# Substitutions in a minibinder against a Limnothrix DUF3349 protein

A tryptophan flanked by glutamates marks the largely helical site studied here, on a DUF3349 domain-containing protein from Limnothrix. All structures, and every verdict on whether binding rose, fell or held, came from computation rather than measurement.

Target sequence: MLLPPAIRDYVKAQFPIEQQETVLGILVNYPQDPAATAHTEQVLMAALTLAGGNLGQLKAYVEVAIEDEAELLGWAAAEGMHP

Starting minibinder, 87 residues: MEEERESQFSPREFPLYQYLQKILEKKIEEVEEELKKKRRSRRERRRLRIFIEMLESLMEDLREGSASPEEIMRRLEEIERHFKKRR

The predicted pose of the binder on its target:
Amino acid sequence: MLLPPAIRDYVKAQFPIEQQETVLGILVNYPQDPAATAHTEQVLMAALTLAGGNLGQLKAYVEVAIEDEAELLGWAAAEGMHP
Amino acid sequence: MEEERESQFSPREFPLYQYLQKILEKKIEEVEEELKKKRRSRRERRRLRIFIEMLESLMEDLREGSASPEEIMRRLEEIERHFKKRR
Repeated sequence: MLLPPAIRDYVKAQFPIEQQETVLGILVNYPQDPAATAHTEQVLMAALTLAGGNLGQLKAYVEVAIEDEAELLGWAAAEGMHP
Repeated sequence: MEEERESQFSPREFPLYQYLQKILEKKIEEVEEELKKKRRSRRERRRLRIFIEMLESLMEDLREGSASPEEIMRRLEEIERHFKKRR
């Protein structure tokens, strides 16, 4: 499964090179609804933006998203990260 | 991987390191106290556990020197905005 270019570009720009494969692995394993791929991309981008290049924080934000995607999106919007 | 030696080999900024460690420990204790409250829903308890995981991740970053103290403080403030409400 390929991640969208926007996600791959963000990971490349914001995470240390030695962590990038781990980050991509986390994102690739995110539970996806094939009927809502654009929504999933938005959620993953929000988690990445909130994490700000920190792998440990990304893991936790992804856990939040798995449980409640709308809440994660709301946190990102509150931080001004609403693309 | 399991390279966990008891010696913390990163003694940079000892006083600030100790201060942040105490702050993070105190925050974790506060969340654990909230987790014990019986009127919390299952969803709320799960959220608090995730909050604890985020705080522990910051503690790990501090211990490993993976993030500056300033970064850790900023992230703590963000996390608190997301997870804690005054009411």

The binder's second helix ran from the target's acidic Glu67, Asp68 and Glu71, across Val64 and Ala60, to Asn54. Its third helix met the target's Tyr61, Trp75 and Glu79. Each round modified the best design so far and was compared with it.

## Round 1: L58K+H82M

Applied to this binder, L58K+H82M was predicted to be highly detrimental to binding, and no reliable complex emerged. In the third helix, His82 had hydrogen-bonded to the target's Tyr61 and Glu79, which methionine cannot readily do. Binder Leu58 only grazed target Gln57, but a charge there may have disturbed the binder's own packing. Neither effect was isolated.

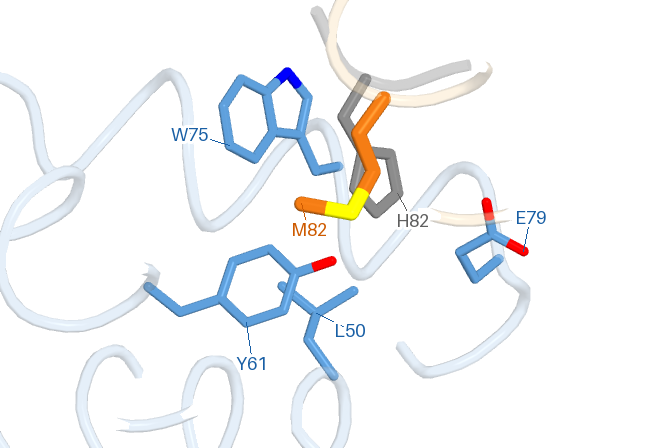
H82M overlaid on the earlier pose near target Tyr61, Trp75 and Glu79, with the old side chain gray, the new one orange and target residues blue. These views use one predicted model apiece and draw its polar contacts as dashes; only those that persist from model to model count as bonds in the text.

## Round 2: M54Q

Bearing M54Q, the binder was predicted to bind far less strongly, with no dependable placement. Its Met54, in the second helix, had rested against target Ala60 and Tyr61 while its backbone hydrogen-bonded to target Gln57. Glutamine has similar length, but its polar amide probably suited this nonpolar patch poorly.

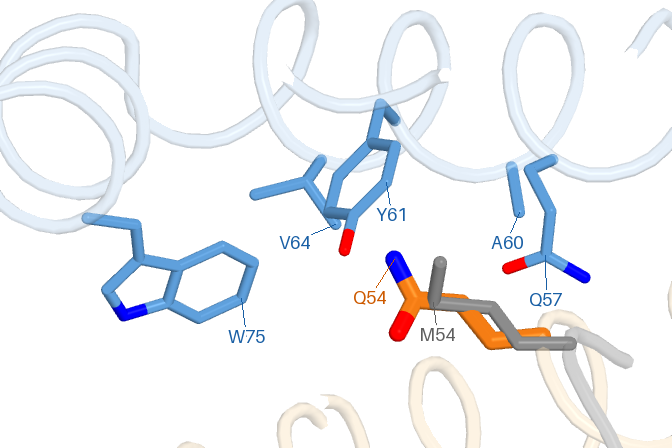
M54Q overlaid on the earlier pose near target Gln57, Ala60 and Tyr61.

## Round 3: M54L

With M54L engineered in, the binder was expected to be a looser partner, again of uncertain placement. Leucine is hydrophobic and cost less than glutamine, but the target's Ala60 and Tyr61 apparently favored methionine's longer, unbranched chain.

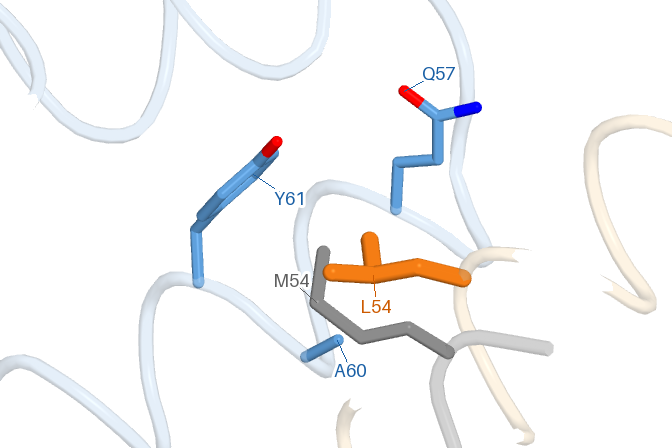
M54L beside target Gln57, Ala60 and Tyr61.

## Round 4: R47K+I50M

The R47K+I50M variant bound, by prediction, much less strongly and could not be placed reliably. In the second helix, Arg47 had formed a salt bridge with target Glu71 and touched Trp75, while Ile50 lay against target Ala60, Glu63 and Val64. Charge and hydrophobicity were conserved, suggesting that shape mattered at one or both positions.

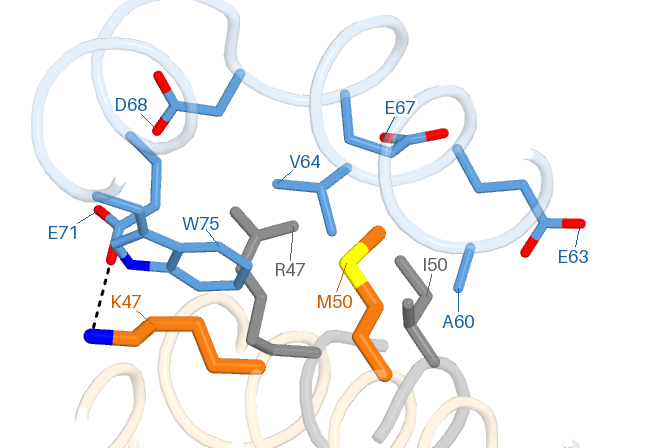
R47K+I50M near target Ala60, Val64, Glu71 and Trp75.

## Round 5: R43K+R86K

Carrying R43K+R86K, the design was predicted to be a stronger binder, and both substitutions were kept. Lys43, in the second helix, retained arginine's salt bridge to target Asp68. Binder position 86, in the terminal loop, made no lasting target contact before or after. The contacts did not explain the gain.

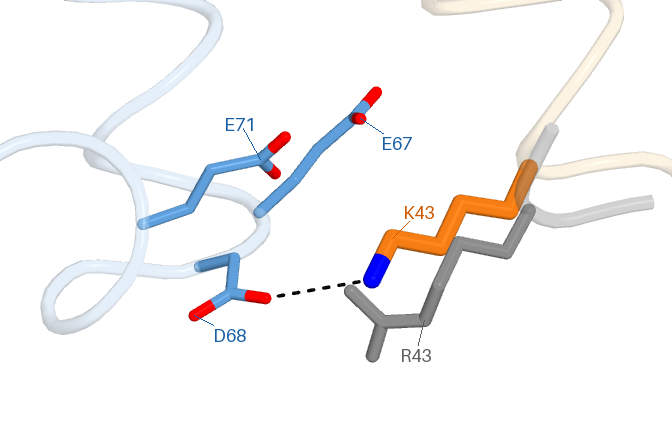
R43K near target Glu67, Asp68 and Glu71.

## Round 6: R47A+L58A

R47A+L58A was predicted to harm binding severely, leaving no trustworthy complex. Alanine could not supply the salt bridge from binder Arg47 to target Glu71, and shortening binder Leu58 may have loosened the fold. Either could have been responsible.

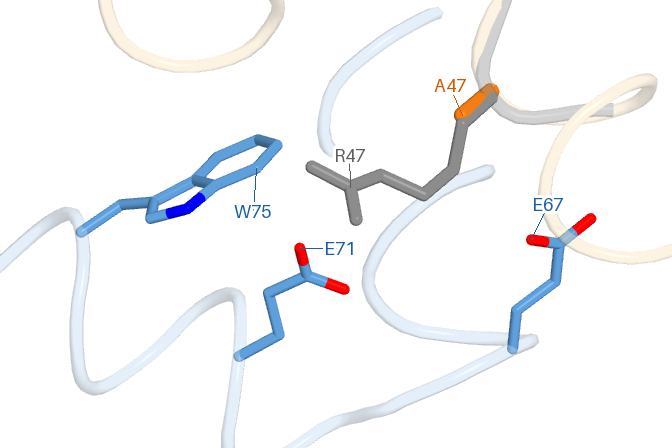
R47A overlaid on the earlier pose near target Glu67, Glu71 and Trp75.

## Round 7: I50M

With I50M alone, the modelled binder bound far less strongly and lacked a reliable position. Compact, branched isoleucine probably fitted the target's Ala60, Glu63 and Val64 better than flexible methionine. This substitution could by itself have accounted for round 4, leaving the effect of R47K unknown.

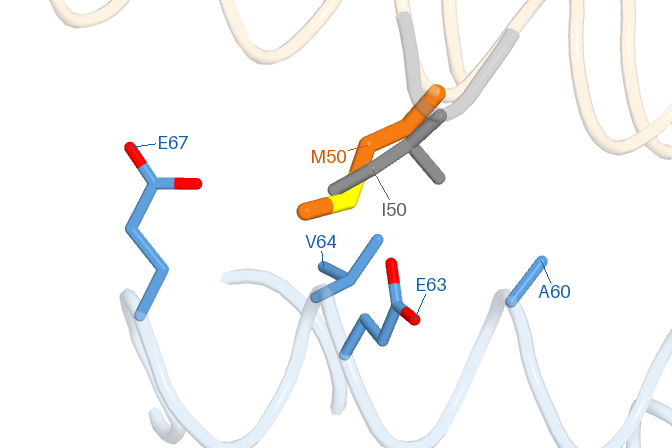
I50M beside target Ala60, Glu63 and Val64.

## Round 8: M54S+I79K

Once M54S+I79K was introduced, the binder became a much looser predicted partner, with no credible docking. Serine was probably too small to replace Met54 against target Gln57, Ala60 and Tyr61. Lysine also put a charge where the third helix's Ile79 had brushed target Gln57 and Tyr61. The two effects were not separated.

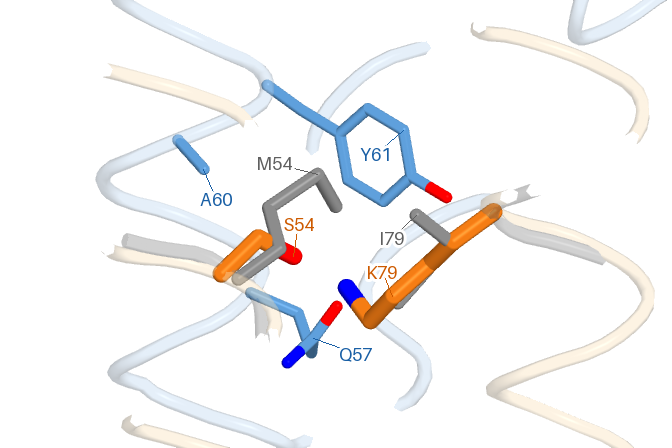
M54S+I79K overlaid on the earlier pose near target Gln57, Ala60 and Tyr61.

## Round 9: D61I

Assessed computationally, the D61I variant bound less strongly. The second helix's Asp61 had hydrogen-bonded to Asn54 in a target loop, whereas isoleucine merely leaned against it, probably a poorer match for an amide. Binder Ser57 gained a hydrogen bond to target Gln57, but binder Met54 lost its side-chain contact with that residue and Lys43 lost its salt bridge to target Asp68.

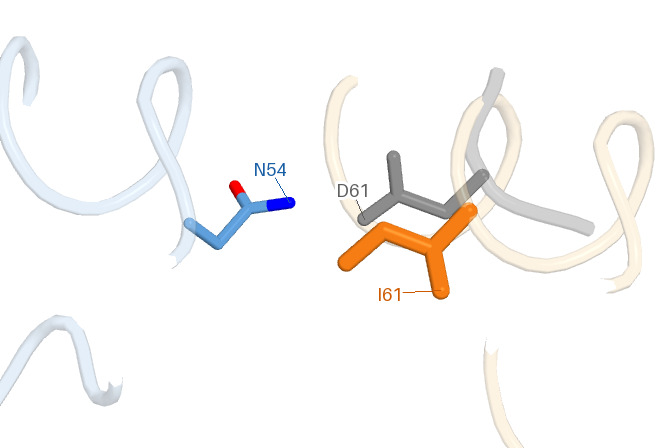
D61I beside target Asn54.

## Round 10: R46H+H82V

Carrying R46H+H82V, the binder was predicted to be far weaker, and its placement was unresolved. Shorter, mostly neutral histidine was unlikely to preserve the salt bridge from the second helix's Arg46 to target Glu67. Valine lacked the ring and polar atoms with which His82 engaged target Tyr61, Trp75 and Glu79. Both may have contributed.

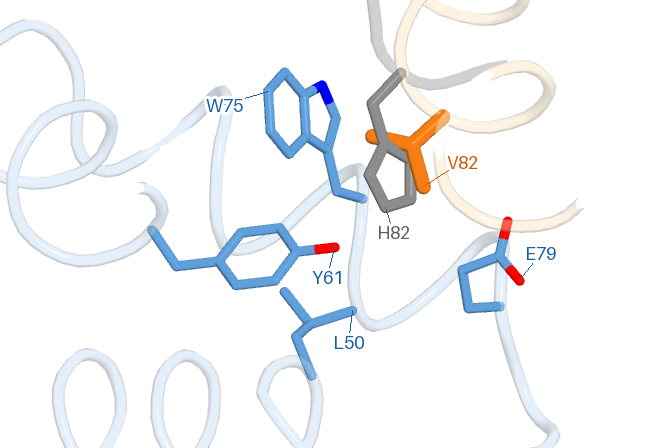
H82V near target Tyr61, Trp75 and Glu79.

## Round 11: E78K

Applied to this binder, E78K was predicted to be highly beneficial, and it was carried forward. The third helix's Glu78 had sat against target Glu79, pairing two negative charges. Lysine stayed against Glu79 and added a hydrogen bond to the backbone of target Leu50.

Relief of repulsion and the new bond probably outweighed the losses: binder Ile50 left target Ala60, Met54 no longer lay against target Gln57, and His82 lost its hydrogen bond to target Glu79.

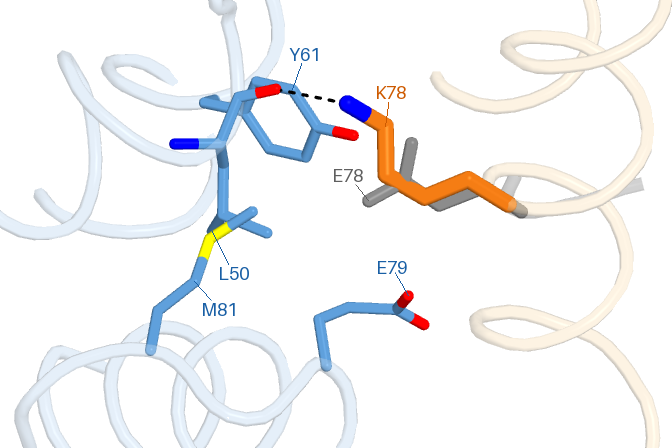
E78K beside target Leu50, Tyr61 and Glu79.

## Round 12: R75L

Bearing R75L, the binder bound with roughly unchanged predicted strength, so arginine stayed. From the third helix, it had hydrogen-bonded to the backbone of target Ala51 and Gly52 and touched Asn54. Leucine gave up those bonds and rested against target Asn54 and Gln57. Compensation may also have come from a new salt bridge between binder Lys43 and target Glu71, and renewed contact between binder Met54 and target Gln57.

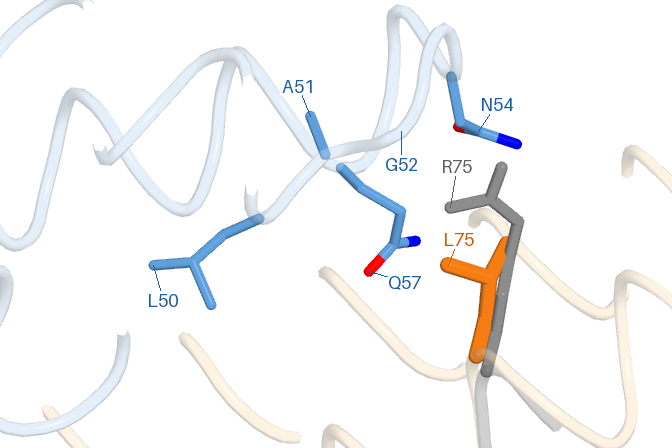
R75L near target Ala51, Gly52, Asn54 and Gln57.

## Round 13: I50N

With I50N engineered in, the target was expected to find the binder a looser partner. Asparagine still touched target Val64, but set a polar group against a nonpolar one. New contacts from binder Met54 and His82 to target Trp75 evidently did not compensate. Together with I50M, this suggested that both shape and hydrophobicity mattered here.

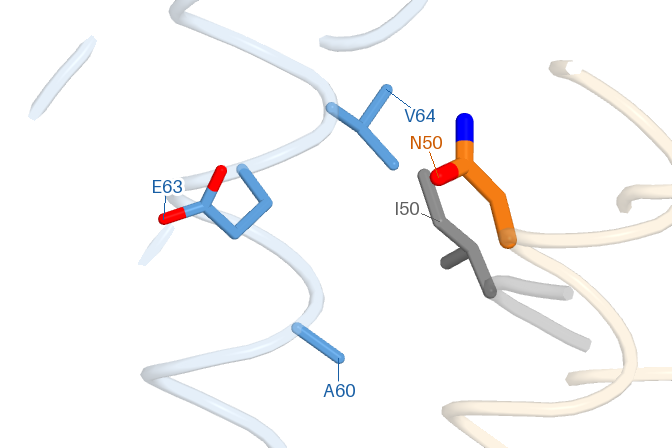
I50N beside target Ala60, Glu63 and Val64.

## Round 14: R46K

The R46K variant was computed to bind about as strongly as the best design so far and was not retained. Lysine kept the salt bridge to target Glu67 but lost arginine's close packing, suggesting that a flexible positive side chain sufficed.

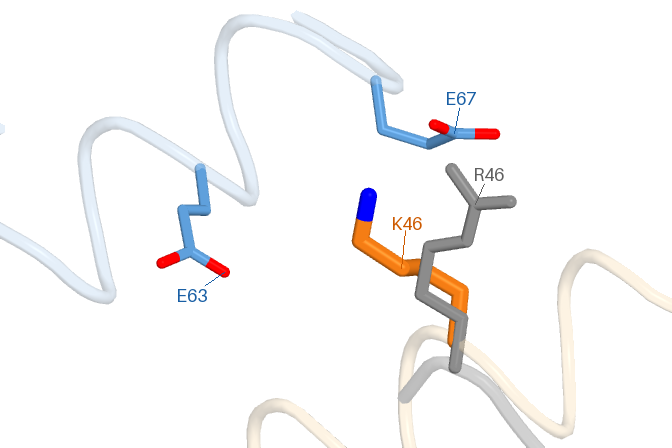
R46K near target Glu63 and Glu67.

## Round 15: K78R

Carrying K78R, the binder was little different in predicted strength, so lysine stayed. Arginine preserved the hydrogen bond to the target's Leu50 backbone and the contact with its Glu79, to which it added a salt bridge. Either basic residue apparently served.

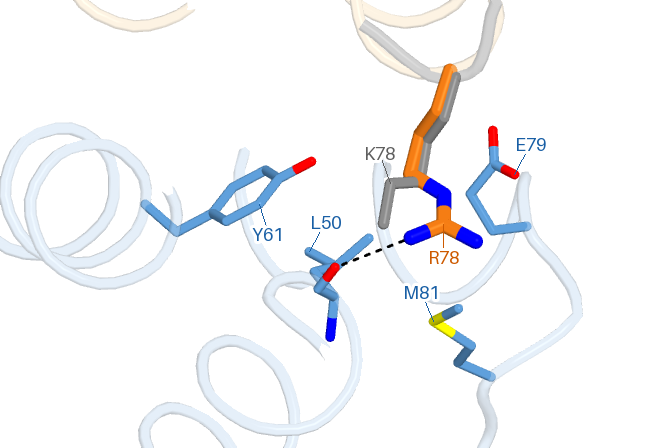
K78R beside target Leu50 and Glu79.

## Round 16: D61E+K78R

D61E+K78R was predicted to be detrimental to binding. Binder Arg78 made the same contacts as in round 15, where it was neutral, which pointed to D61E. Glutamate still hydrogen-bonded to target Asn54, so the contacts left the loss unexplained, although its extra length may have fitted less well.

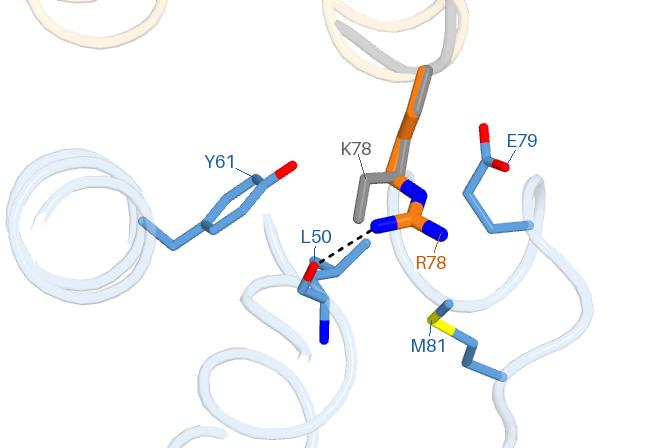
K78R, from the D61E+K78R variant, beside target Leu50 and Glu79.

## Round 17: R46K+K78R

Bearing R46K+K78R, the binder kept about the same modelled strength, as with each substitution alone, and the pair was not adopted. Binder Arg78 again engaged target Leu50 and Glu79. Lys46 touched target Glu67 without a salt bridge, suggesting that this bridge was dispensable here.

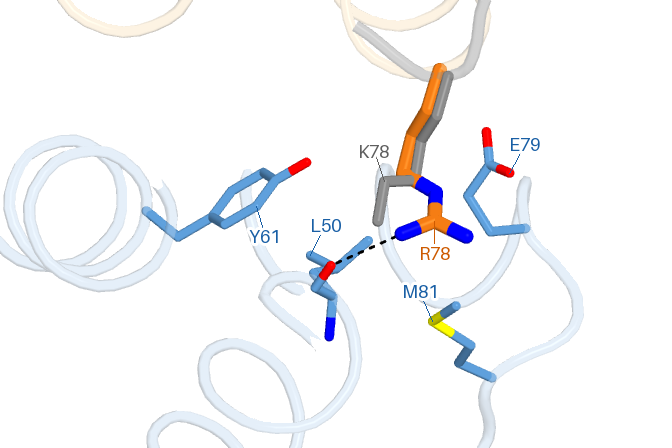
K78R, from the R46K+K78R variant, beside target Leu50 and Glu79.

## Round 18: M73L

With M73L, the binder was expected to remain an essentially unchanged partner, and methionine stayed. This conservative exchange lay in the third helix, where neither side chain made sustained contact with the target.

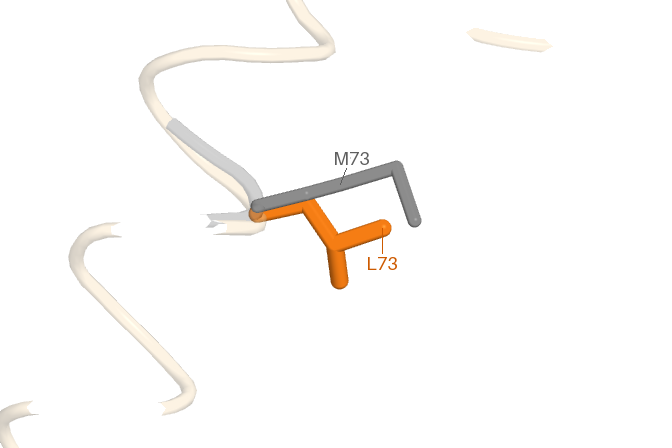
M73L, with no target residue close enough to draw.

## Round 19: E25P

The E25P variant was computed to bind about equally well and was not kept. Neither residue at this first-helix position maintained target contact. Binder Lys43 settled against target Asp68, while binder Ser57 left target Gly56. Proline often disrupts helices, so this result did not establish that the fold would tolerate it.

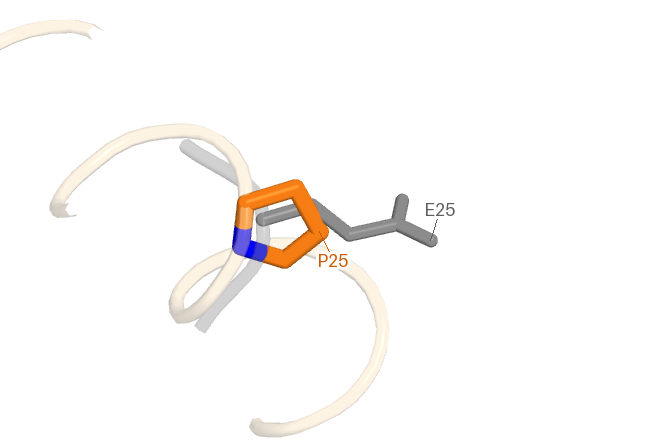
E25P, with no target residue close enough to draw.

## The resulting design and the target's preferences

The best design overall carried R43K+E78K+R86K. It was predicted to bind far better than the starting binder, with a confidently modelled interface.

Final sequence: MEEERESQFSPREFPLYQYLQKILEKKIEEVEEELKKKRRSRKERRRLRIFIEMLESLMEDLREGSASPEEIMRRLEKIERHFKKKR

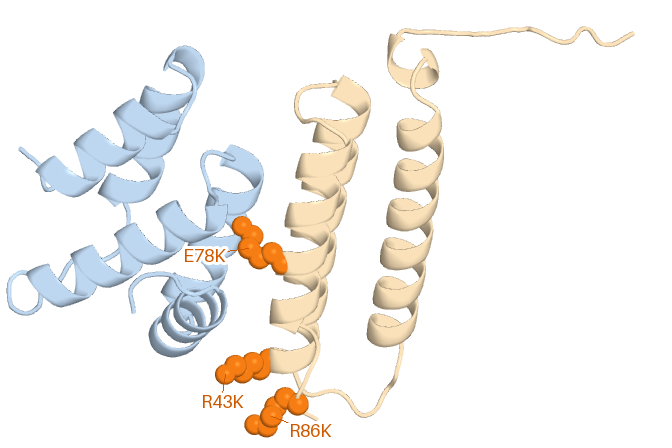
The final complex, with the target pale blue, the binder pale orange and side chains that differ from the start as orange spheres.

The predictions favored a closely fitted hydrophobic center, with binder Ile50 against target Val64 and binder Met54 against target Ala60 and Tyr61. Around it, they favored basic side chains facing the target's acids. The clearest case was lysine or arginine at binder position 78, beside target Glu79 and the Leu50 backbone. Binder Lys43, Arg46, Arg47 and Arg81 paired with target Asp68, Glu67, Glu71 and Glu79, respectively, and lysine also served at 46.

Binder Asp61 was preferred opposite target Asn54, whereas binder position 75 accepted arginine or leucine. His82, against target Tyr61 and Trp75, appeared worth keeping, although it, like Arg47, was changed only in pairs. The predictions argued against glutamate at binder position 78, isoleucine and probably glutamate at 61, and polar or differently shaped side chains at 50 and 54.